The starting design was a 123-residue nanobody (VHH) set against a solute-binding protein family 3/N-terminal domain-containing protein from Gammaproteobacteria. It met the target with framework residues as well as its CDR loops. Every structure and binding outcome described here was computed, and none was measured.

Target sequence: MILIAGCLRFITQTDQLAYIRKRGCLRIGTPGDYHSLSYFDGDMFSGYDIDIASYLAEQLGVKVEWVLTERQALVSGLYSGQFDIAMGGIPRSVSGQYDVEQTQGYLTFRHVLMVTADNQPRFGRFEQINRPEVKIGVHVGQIYQTLAEQHFPAATIVPFENYLNMPLAVYAGQIDVMMTETPSAQFYQMTESPLIAIRELAQSGPHQFSYLLPLGQQRLLNMVNLILDDIKLKGIERQLMVKHGLHQPFELNAPDSRSV

Starting nanobody: EVQLLESGGGEVQPGGSLRLSCAASGFTFSEAAMSWYRQAPGKQREWVSVIKTDGGTYYAESVKGRFTISRDNAKNTLYLQMSSLRAEDTAVYYCVRLYSYTVGGIERYESYWGQGTLVTVKP

Co-folded model of the target and the binder:
Amino acid sequence: MILIAGCLRFITQTDQLAYIRKRGCLRIGTPGDYHSLSYFDGDMFSGYDIDIASYLAEQLGVKVEWVLTERQALVSGLYSGQFDIAMGGIPRSVSGQYDVEQTQGYLTFRHVLMVTADNQPRFGRFEQINRPEVKIGVHVGQIYQTLAEQHFPAATIVPFENYLNMPLAVYAGQIDVMMTETPSAQFYQMTESPLIAIRELAQSGPHQFSYLLPLGQQRLLNMVNLILDDIKLKGIERQLMVKHGLHQPFELNAPDSRSV
Amino acid sequence: EVQLLESGGGEVQPGGSLRLSCAASGFTFSEAAMSWYRQAPGKQREWVSVIKTDGGTYYAESVKGRFTISRDNAKNTLYLQMSSLRAEDTAVYYCVRLYSYTVGGIERYESYWGQGTLVTVKP
């Protein structure tokens, strides 16, 4: 049996870093649905991840190109070559490493529950939330579904593909509780929204986000991680965190969260 | 098919008033919660107000006491009465309905947006 095809595939496998430099642009797939990280207003992208992407492109000597991409299409878009890096507040995980390359982690986060301020007295204890008539909105994805079901097996879990729609559903009373992440919760507590964070999920240990690359693109991964280390060294990471209101630590809404 | 058509925008002096309307069709209006959002040029879209099916309302802090959201279920129309208008209220105002549907036994939510109506408050 001749393994020439396997050998040729190995030889002809694209060095994505070299291809990016030859093409002259770095293509970023992102959903634009995460305030402070990757937000698309219908015209422009903004957020921490957007500024990181621009910095990466600058360090590589290339332009940046944005590819608006639904969350559930980020991995397939990487595999089909629609973009080079996926961004937008994507949790870093061991299980994810089987499907994509993940950069070093950024931004430590925990899962939190948010409600409207006037509903806070109704949801002060876990048993008040863990009821079949209580609707808990979550980010779409098996990891979020599983986490919510583990904490609230009796409640009704409602997944949202576009994360910007979860707050609207809470405002409208169509869901009661929003399960989100601390950067998102900090944004909504710092803006003119009626949402308050009432509880961190203690069993959800600290997590980080990562950026995703096509599986096997080790040279690109090493370059991106080198640049990410360099921005930490140069204080650029902190400057961008301050710019986007991501300066830690996160705190629950102190008056309401402590009034029990 | 869902359609949301905003109207009533225009130019007004500071301290003035306008009433926005949103004609809705393609869904059971009385069973939907409805919202207003706005977007100033070069800025992110921001939530303004919501009215629930039971008539309960919420407002962004910047408009509280100056704007009143209401609905007429017989006419399938959402309203936003704006008073004491300020220059920072200049924006395109959008009528928004949260749309829900089931895929594989899982309920999903999406927003549906009208085309918007421009409100300009002269400095």
């Amino acid at each position: 049996m001749i393994l020439i095809a396997g050998c040729l595939r190995f030889i002809t496998q694209t060095d994505q870093l070299a291809y990016i430099r030859k093409r002259g642009c770095l293509r970023i797939g992102t959903p634009g649905d995460y305030h402070s990280l990757s937000y698309f207003d219908g015209d422009m992208f903004s957020g921490y991840d957007i500024d990181i992407a621009s910095y990466l492109a600058e360090q590589l000597g290339v332009k940046v190109e944005w590819v608006l991409t639904e969350r559930q299409a980020l991995v397939s878009g990487l595999y089909s070559g629609q973009f080079d890096i996926a961004m937008g507040g994507i949790p870093r995980s061991v299980s994810g490493q089987y499907d994509v390359e993940q950069t070093q982690g950024y931004l430590t986060f925990r899962h939190v529950l948010m409600v409207t301020a006037d509903n806070q007295p109704r949801f002060g204890r876990f048993e008040q939330i863990n009821r079949p008539e209580v609707k808990i909105g979550v980010h779409v994805g098996q990891i979020y579904q599983t986490l919510a079901e583990q904490h609230f097996p009796a409640a009704t879990i409602v997944p949202f593909e576009n994360y910007l729609n979860m707050p609207l559903a809470v405002y409208a009373g169509q869901i009661d509780v929003m399960m989100t992440e601390t950067p998102s919760a900090q944004f909504y507590q710092m803006t003119e929204s009626p949402l308050i964070a009432i509880r961190e999920l203690a069993q959800s240990g600290p997590h980080q986000f990562s950026y995703l690359l096509p599986l096997g693109q080790q040279r690109l991964l090493n370059m991106v991680n080198l640049i990410l280390d360099d921005i930490k060294l140069k204080g650029i990471e902190r400057q961008l965190m301050v710019k986007h209101g991501l300066h830690q630590p996160f705190e629950l809404n102190a008056p309401d969260s402590r009034s029990v | 098919e869902v359609q949301l058509l905003e109207s009533g925008g225009g130019e007004v002096q500071p301290g003035g008033s306008l009433r926005l309307s949103c004609a809705a069709s393609g869904f059971t209006f009385s069973e939907a919660a409805m919202s207003w959002y706005r977007q100033a040029p070069g800025k992110q879209r921001e939530w303004v107000s919501v009215i629930k099916t039971d008539g309960g309302t919420y407002y962004a802090e910047s408009v509280k006491g100056r704007f009143t959201i209401s609905r007429d279920n017989a006419k399938n129309t959402l309203y936003l009465q704006m008073s004491s208008l300020r220059a920072e209220d200049t924006a395109v105002y959008y009528c928004v309905r949260l749309y829900s549907y089931t895929v594989g036994g899982i309920e999903r939510y999406e927003s549906y947006w009208g085309q918007g109506t421009l409100v300009t408050v002269k400095p």

Numbering runs sequentially along each chain and follows no antibody scheme. The nanobody's Ala33, Tyr37, Trp47, Val50, Lys52, Leu98 and Ser111 gathered around a helical stretch of the target, from Asn165 to Ala172. In CDR3, Ile106 and Tyr109 lay against the target strand spanning Val158 to Phe160, while in CDR2, Tyr58 rested on target Asp118.

## Design 1: positions 110 and 111

With Glu110 to Ser and Ser111 to Tyr applied, predicted binding to the target was reduced. In CDR3, Glu110 had only grazed target Asn165, whereas Ser111 had hydrogen-bonded to it through both backbone and side chain. The variant could not be placed reliably. A tyrosine ring may have been too large for this polar spot, but neither swap was tested alone. The starting design remained the template, meaning the best design so far and the basis for the next.

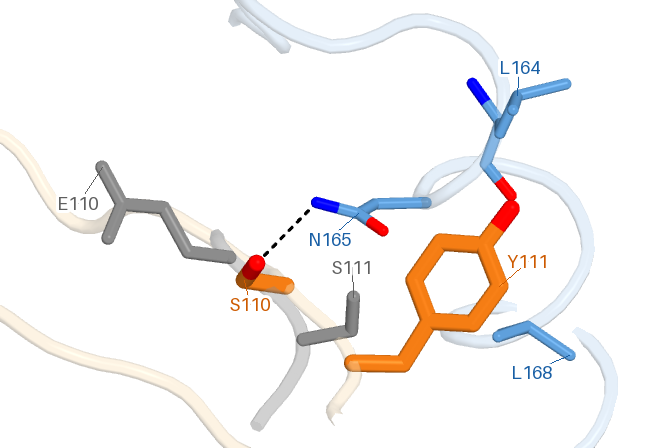
Ser111 to Tyr and Glu110 to Ser, with old side chains in gray, new ones in orange, and target Leu164, Asn165 and Leu168 in blue. Throughout, dashed lines are the polar contacts of just the one model drawn; the text goes by what most predictions agree on, which may be fewer bonds.

## Design 2: position 106

The interaction between the target and the Ile106 to Trp variant was predicted to suffer. The isoleucine had rested against target Pro159, and with tryptophan no dependable pose emerged. The much larger indole probably did not fit beside the strand. The swap was dropped.

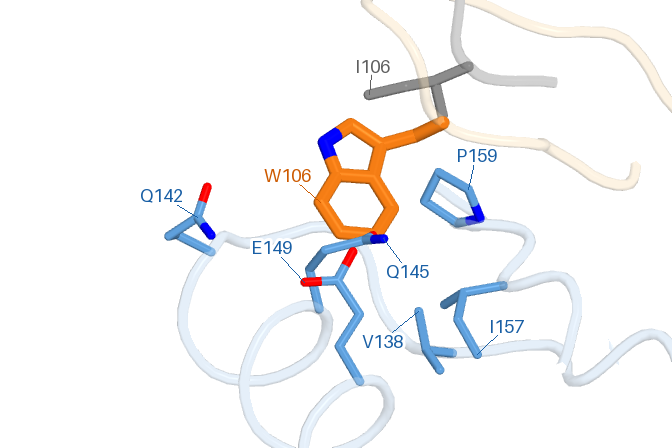
Ile106 to Trp, overlaid on the template's pose near target Val138, Ile157 and Pro159.

## Design 3: positions 52 and 96

According to the structural model, Lys52 to Phe with Val96 to Tyr decreased binding. Lys52 in CDR2 had leaned on target Ala172, and Val96, at the base of CDR3, had only brushed target Leu168. The variant's placement was uncertain, so crowding of the helix by either ring is only a possibility. The template stayed as it was.

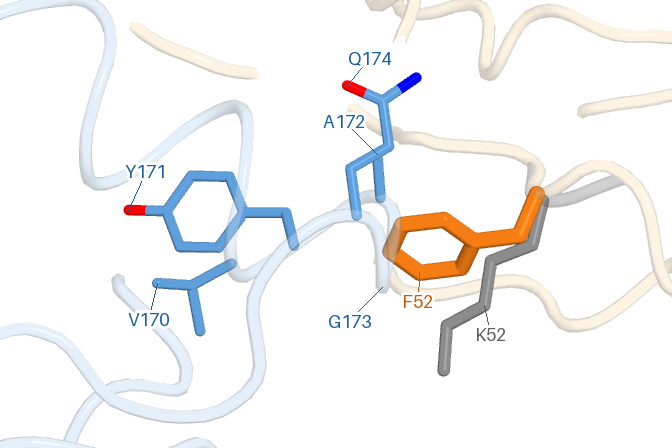
Lys52 to Phe, overlaid on the template's pose near target Tyr171, Ala172 and Gln174.

## Design 4: positions 33 and 110

With Ala33 to Phe and Glu110 to Thr in place, binding was expected to weaken. Ala33 in CDR1 had sat against target Ala172, while Glu110 had hardly reached the target. No convincing complex formed. Contact between alanines suggests little room for a ring, although the threonine could also have been responsible. Neither swap was kept.

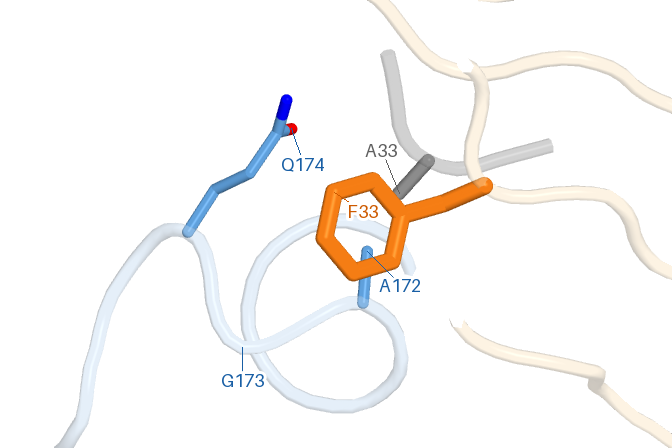
Ala33 to Phe beside target Ala172, Gly173 and Gln174.

## Design 5: position 106

The modelled interaction between the target and the Ile106 to Thr variant was essentially unaffected. Threonine, branched like isoleucine but smaller and more polar, kept the contact with target Pro159. The neighboring binder residue, Glu107, gained a salt bridge to target Lys135 without a clear net benefit. The template retained isoleucine.

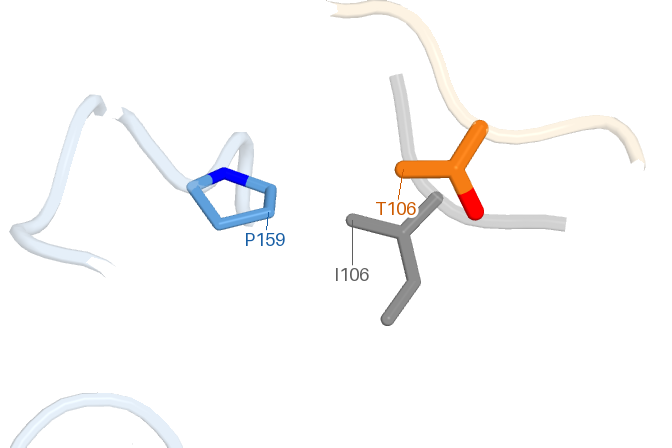
Ile106 to Thr beside target Pro159.

## Design 6: positions 33 and 50

In the structural model, Ala33 to Tyr with Val50 to Ala decreased binding. The original side chains had touched target Ala172 and Tyr171, respectively, and the variant found no trustworthy pose. Added bulk at position 33, lost hydrophobic contact at position 50, or both could explain this. The pair was discarded.

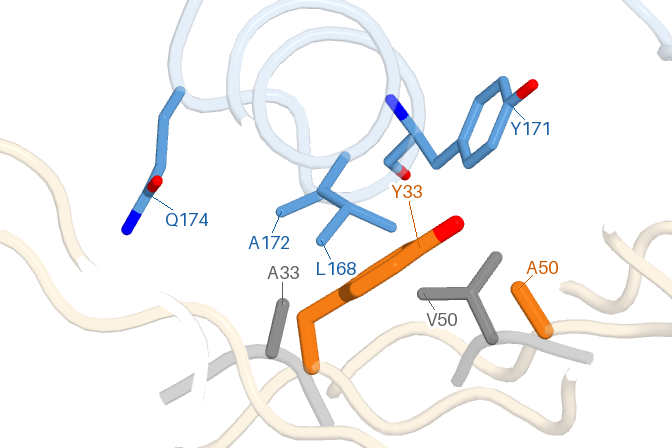
Ala33 to Tyr and Val50 to Ala near target Leu168, Tyr171 and Ala172.

## Design 7: positions 98 and 111

With Leu98 to Ser and Ser111 to Tyr applied, computed binding was reduced. Leu98 in CDR3 had nestled among target Asn165, Leu168, Ala169 and Gln174, a surface that a small polar serine would cover poorly. The tyrosine may also have disturbed hydrogen bonding to target Asn165. The variant had no reliable placement, and the template was unchanged.

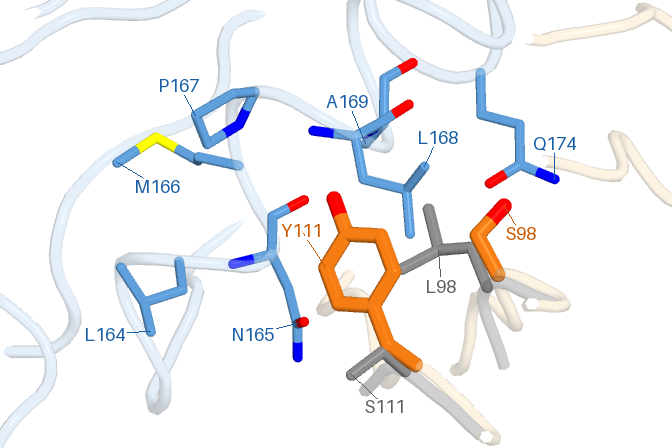
Ser111 to Tyr and Leu98 to Ser, overlaid on the template's pose near target Asn165, Leu168, Ala169 and Gln174.

## Design 8: positions 50 and 111

The interaction between the target and the variant carrying Val50 to Met and Ser111 to Tyr was predicted to suffer. Both swaps enlarged side chains facing the target helix, at its Tyr171 and Asn165, and the pose became uncertain. Tyr111 had now appeared in three poorer designs, which made it a suspect without isolating its effect. Both swaps were set aside.

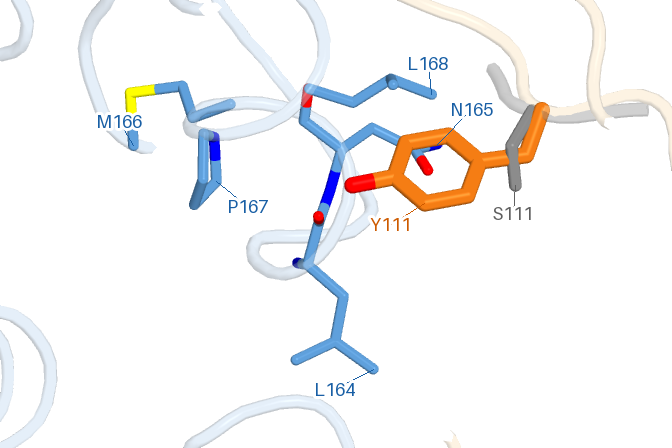
Ser111 to Tyr, overlaid on the template's pose near target Leu164, Asn165 and Leu168.

## Design 9: position 110

According to the model, Glu110 to His decreased binding. The glutamate had made only glancing contact with target Asn165, yet the variant could not be positioned with confidence. The contacts do not explain this, though the residue's charge or its influence on loop shape may have mattered. The template kept Glu110.

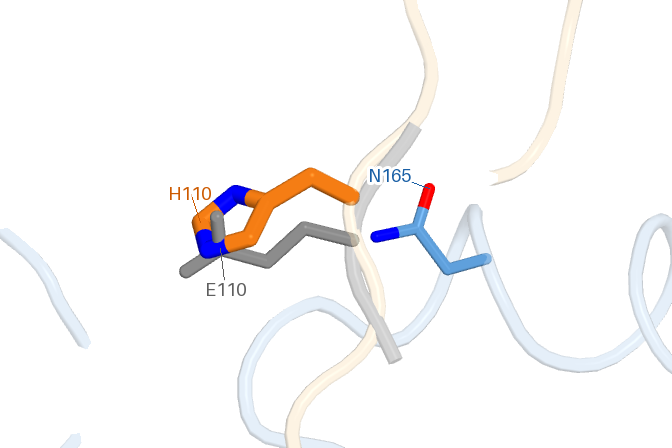
Glu110 to His beside target Asn165.

## Design 10: position 58

With Tyr58 to Arg applied, predicted binding was enhanced. The tyrosine had simply lain against target Asp118. Arginine formed a salt bridge with that aspartate, touched target Thr116, and hydrogen-bonded to the backbone of target Val170 and Tyr171. Its long, positively charged side chain appeared well suited to a site offering a carboxylate and backbone carbonyls. This design became the template.

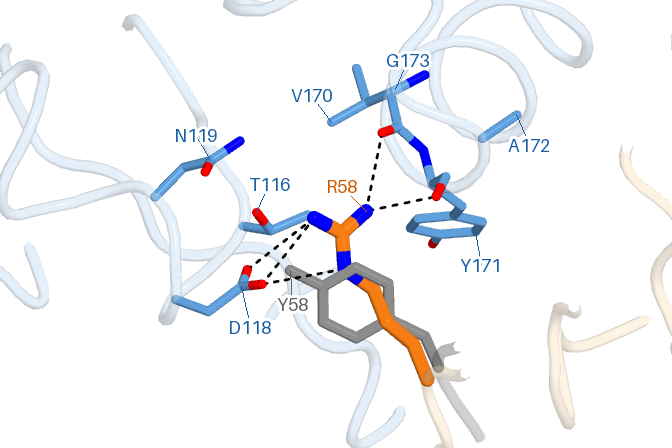
Tyr58 to Arg among target Thr116, Asp118, Val170 and Tyr171.

## Design 11: position 33

The computed interaction between the target and the Ala33 to Ser variant suffered. Serine touched target Ala172 just as alanine had, so no lost contact explains the result. Its hydroxyl may have been partly buried without a partner. Together with the earlier aromatic swaps, this suggested a preference for a small nonpolar residue, and the template kept alanine.

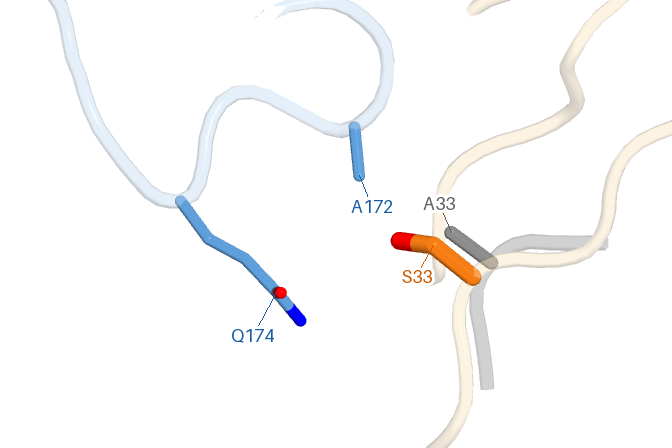
Ala33 to Ser beside target Ala172 and Gln174.

## Design 12: positions 30 and 106

According to the structural model, Ser30 to Arg with Ile106 to Thr increased binding. Position 30 in CDR1 made no lasting target contact before or after. In this template Ile106 only skimmed target Pro159, whereas threonine settled against it. That closer fit may have helped, but the same swap had been neutral in the starting design, so the gain cannot be assigned to either change. Both joined Arg58 in the template.

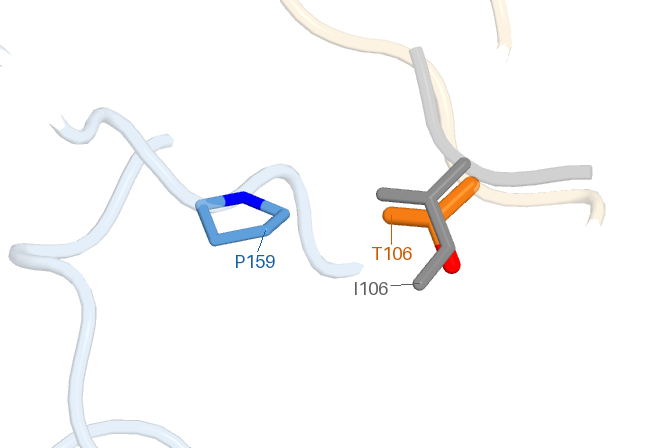
Ile106 to Thr next to target Pro159.

## Design 13: positions 32 and 109

With Ala32 to Ser and Tyr109 to Phe applied, binding was expected to strengthen. Neither residue at CDR1 position 32 engaged the target steadily. Tyr109 had lain among target Val158, Phe160, Gln174 and Ile175, hydrogen-bonding to the backbone of Gln174. Phenylalanine gave up that bond, kept the other contacts and also reached target Ala169. This largely hydrophobic pocket may prefer a ring without a hydroxyl, although Ser32 could have contributed indirectly. Both swaps were carried forward.

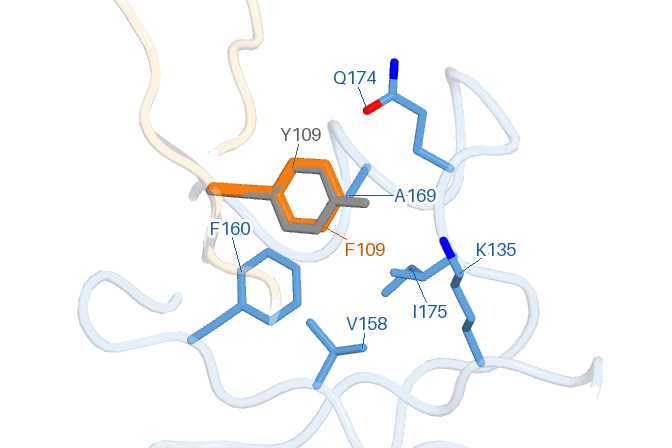
Tyr109 to Phe among target Val158, Phe160, Ala169, Gln174 and Ile175.

## Design 14: position 108

The predicted interaction between the target and the Arg108 to Val variant was about the same. In the template, this CDR3 arginine lay against target Pro159, while the shorter valine had no consistent contact. The arginine's contact therefore seemed dispensable, but with nothing gained the template stood.

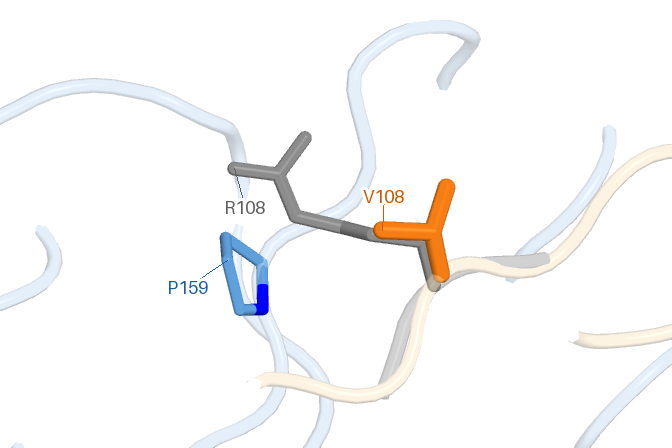
Arg108 to Val near target Pro159.

## Design 15: positions 106 and 111

In the structural model, Thr106 to Ser with Ser111 to Ile decreased binding sharply. Thr106 had touched target Pro159 and Ser111 had hydrogen-bonded to target Asn165, but the variant had no credible pose. Serine offers less surface to the proline, and isoleucine's side chain cannot form a hydrogen bond. Either loss could have mattered, and both swaps were dropped.

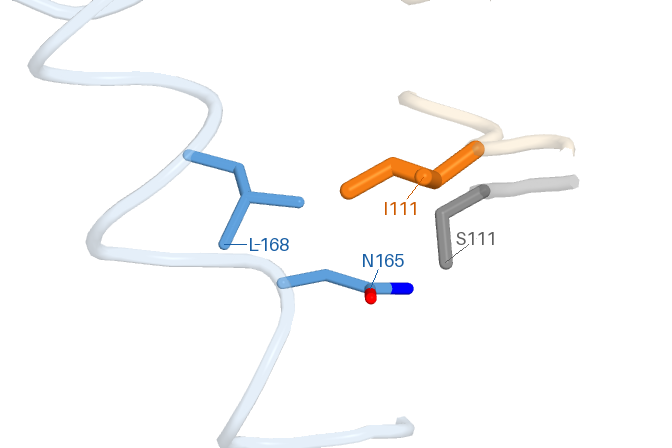
Ser111 to Ile beside target Asn165 and Leu168.

## Design 16: position 108

With Arg108 to Trp applied, predicted binding was roughly maintained. Tryptophan preserved the contact with target Pro159 and extended to target Val140, to no clear advantage. Since valine had also been tolerated, this position seemed to contribute little. The template kept arginine.

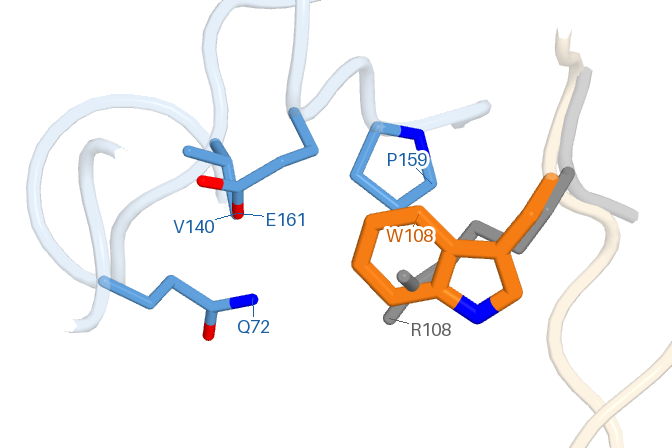
Arg108 to Trp near target Val140, Pro159 and Glu161.

## The resulting nanobody

The best overall was design 13, which was predicted to bind far better than the start. It carried Ser30 to Arg, Ala32 to Ser, Tyr58 to Arg, Ile106 to Thr and Tyr109 to Phe.

Final sequence: EVQLLESGGGEVQPGGSLRLSCAASGFTFRESAMSWYRQAPGKQREWVSVIKTDGGTRYAESVKGRFTISRDNAKNTLYLQMSSLRAEDTAVYYCVRLYSYTVGGTERFESYWGQGTLVTVKP

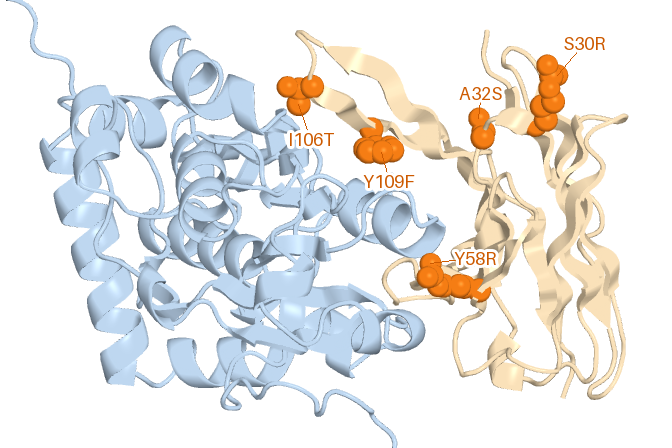
The final complex, with the target in pale blue, the nanobody in pale orange, and side chains that differ from the start as orange spheres.

## What this target wants

The predictions favored arginine at binder position 58, facing target Asp118 and the nearby helix backbone. This was the only gain traced to a single swap. Along the target strand they favored Phe109 in the hydrophobic pocket and a compact, branched Thr106 against target Pro159, though each was adopted alongside a CDR1 swap.

Around the target helix, the best model kept the binder's Tyr37, Trp47, Val50 and Leu98 as hydrophobic cover, Lys52 against target Ala172, and a small polar Ser111 bonded to target Asn165. Binder Glu107 paired with target Lys135, and framework residues Gln39, Gln44, Arg45 and Ser62 added hydrogen bonds, although none of these five was varied.

Binder position 108 tolerated very different side chains. The predictions argued against tryptophan at 106, histidine at 110 and serine at 33. On the weaker evidence of paired swaps, they also disfavored rings at 33, 52 or 96, replacing Val50 or Leu98, and bulky side chains at 111.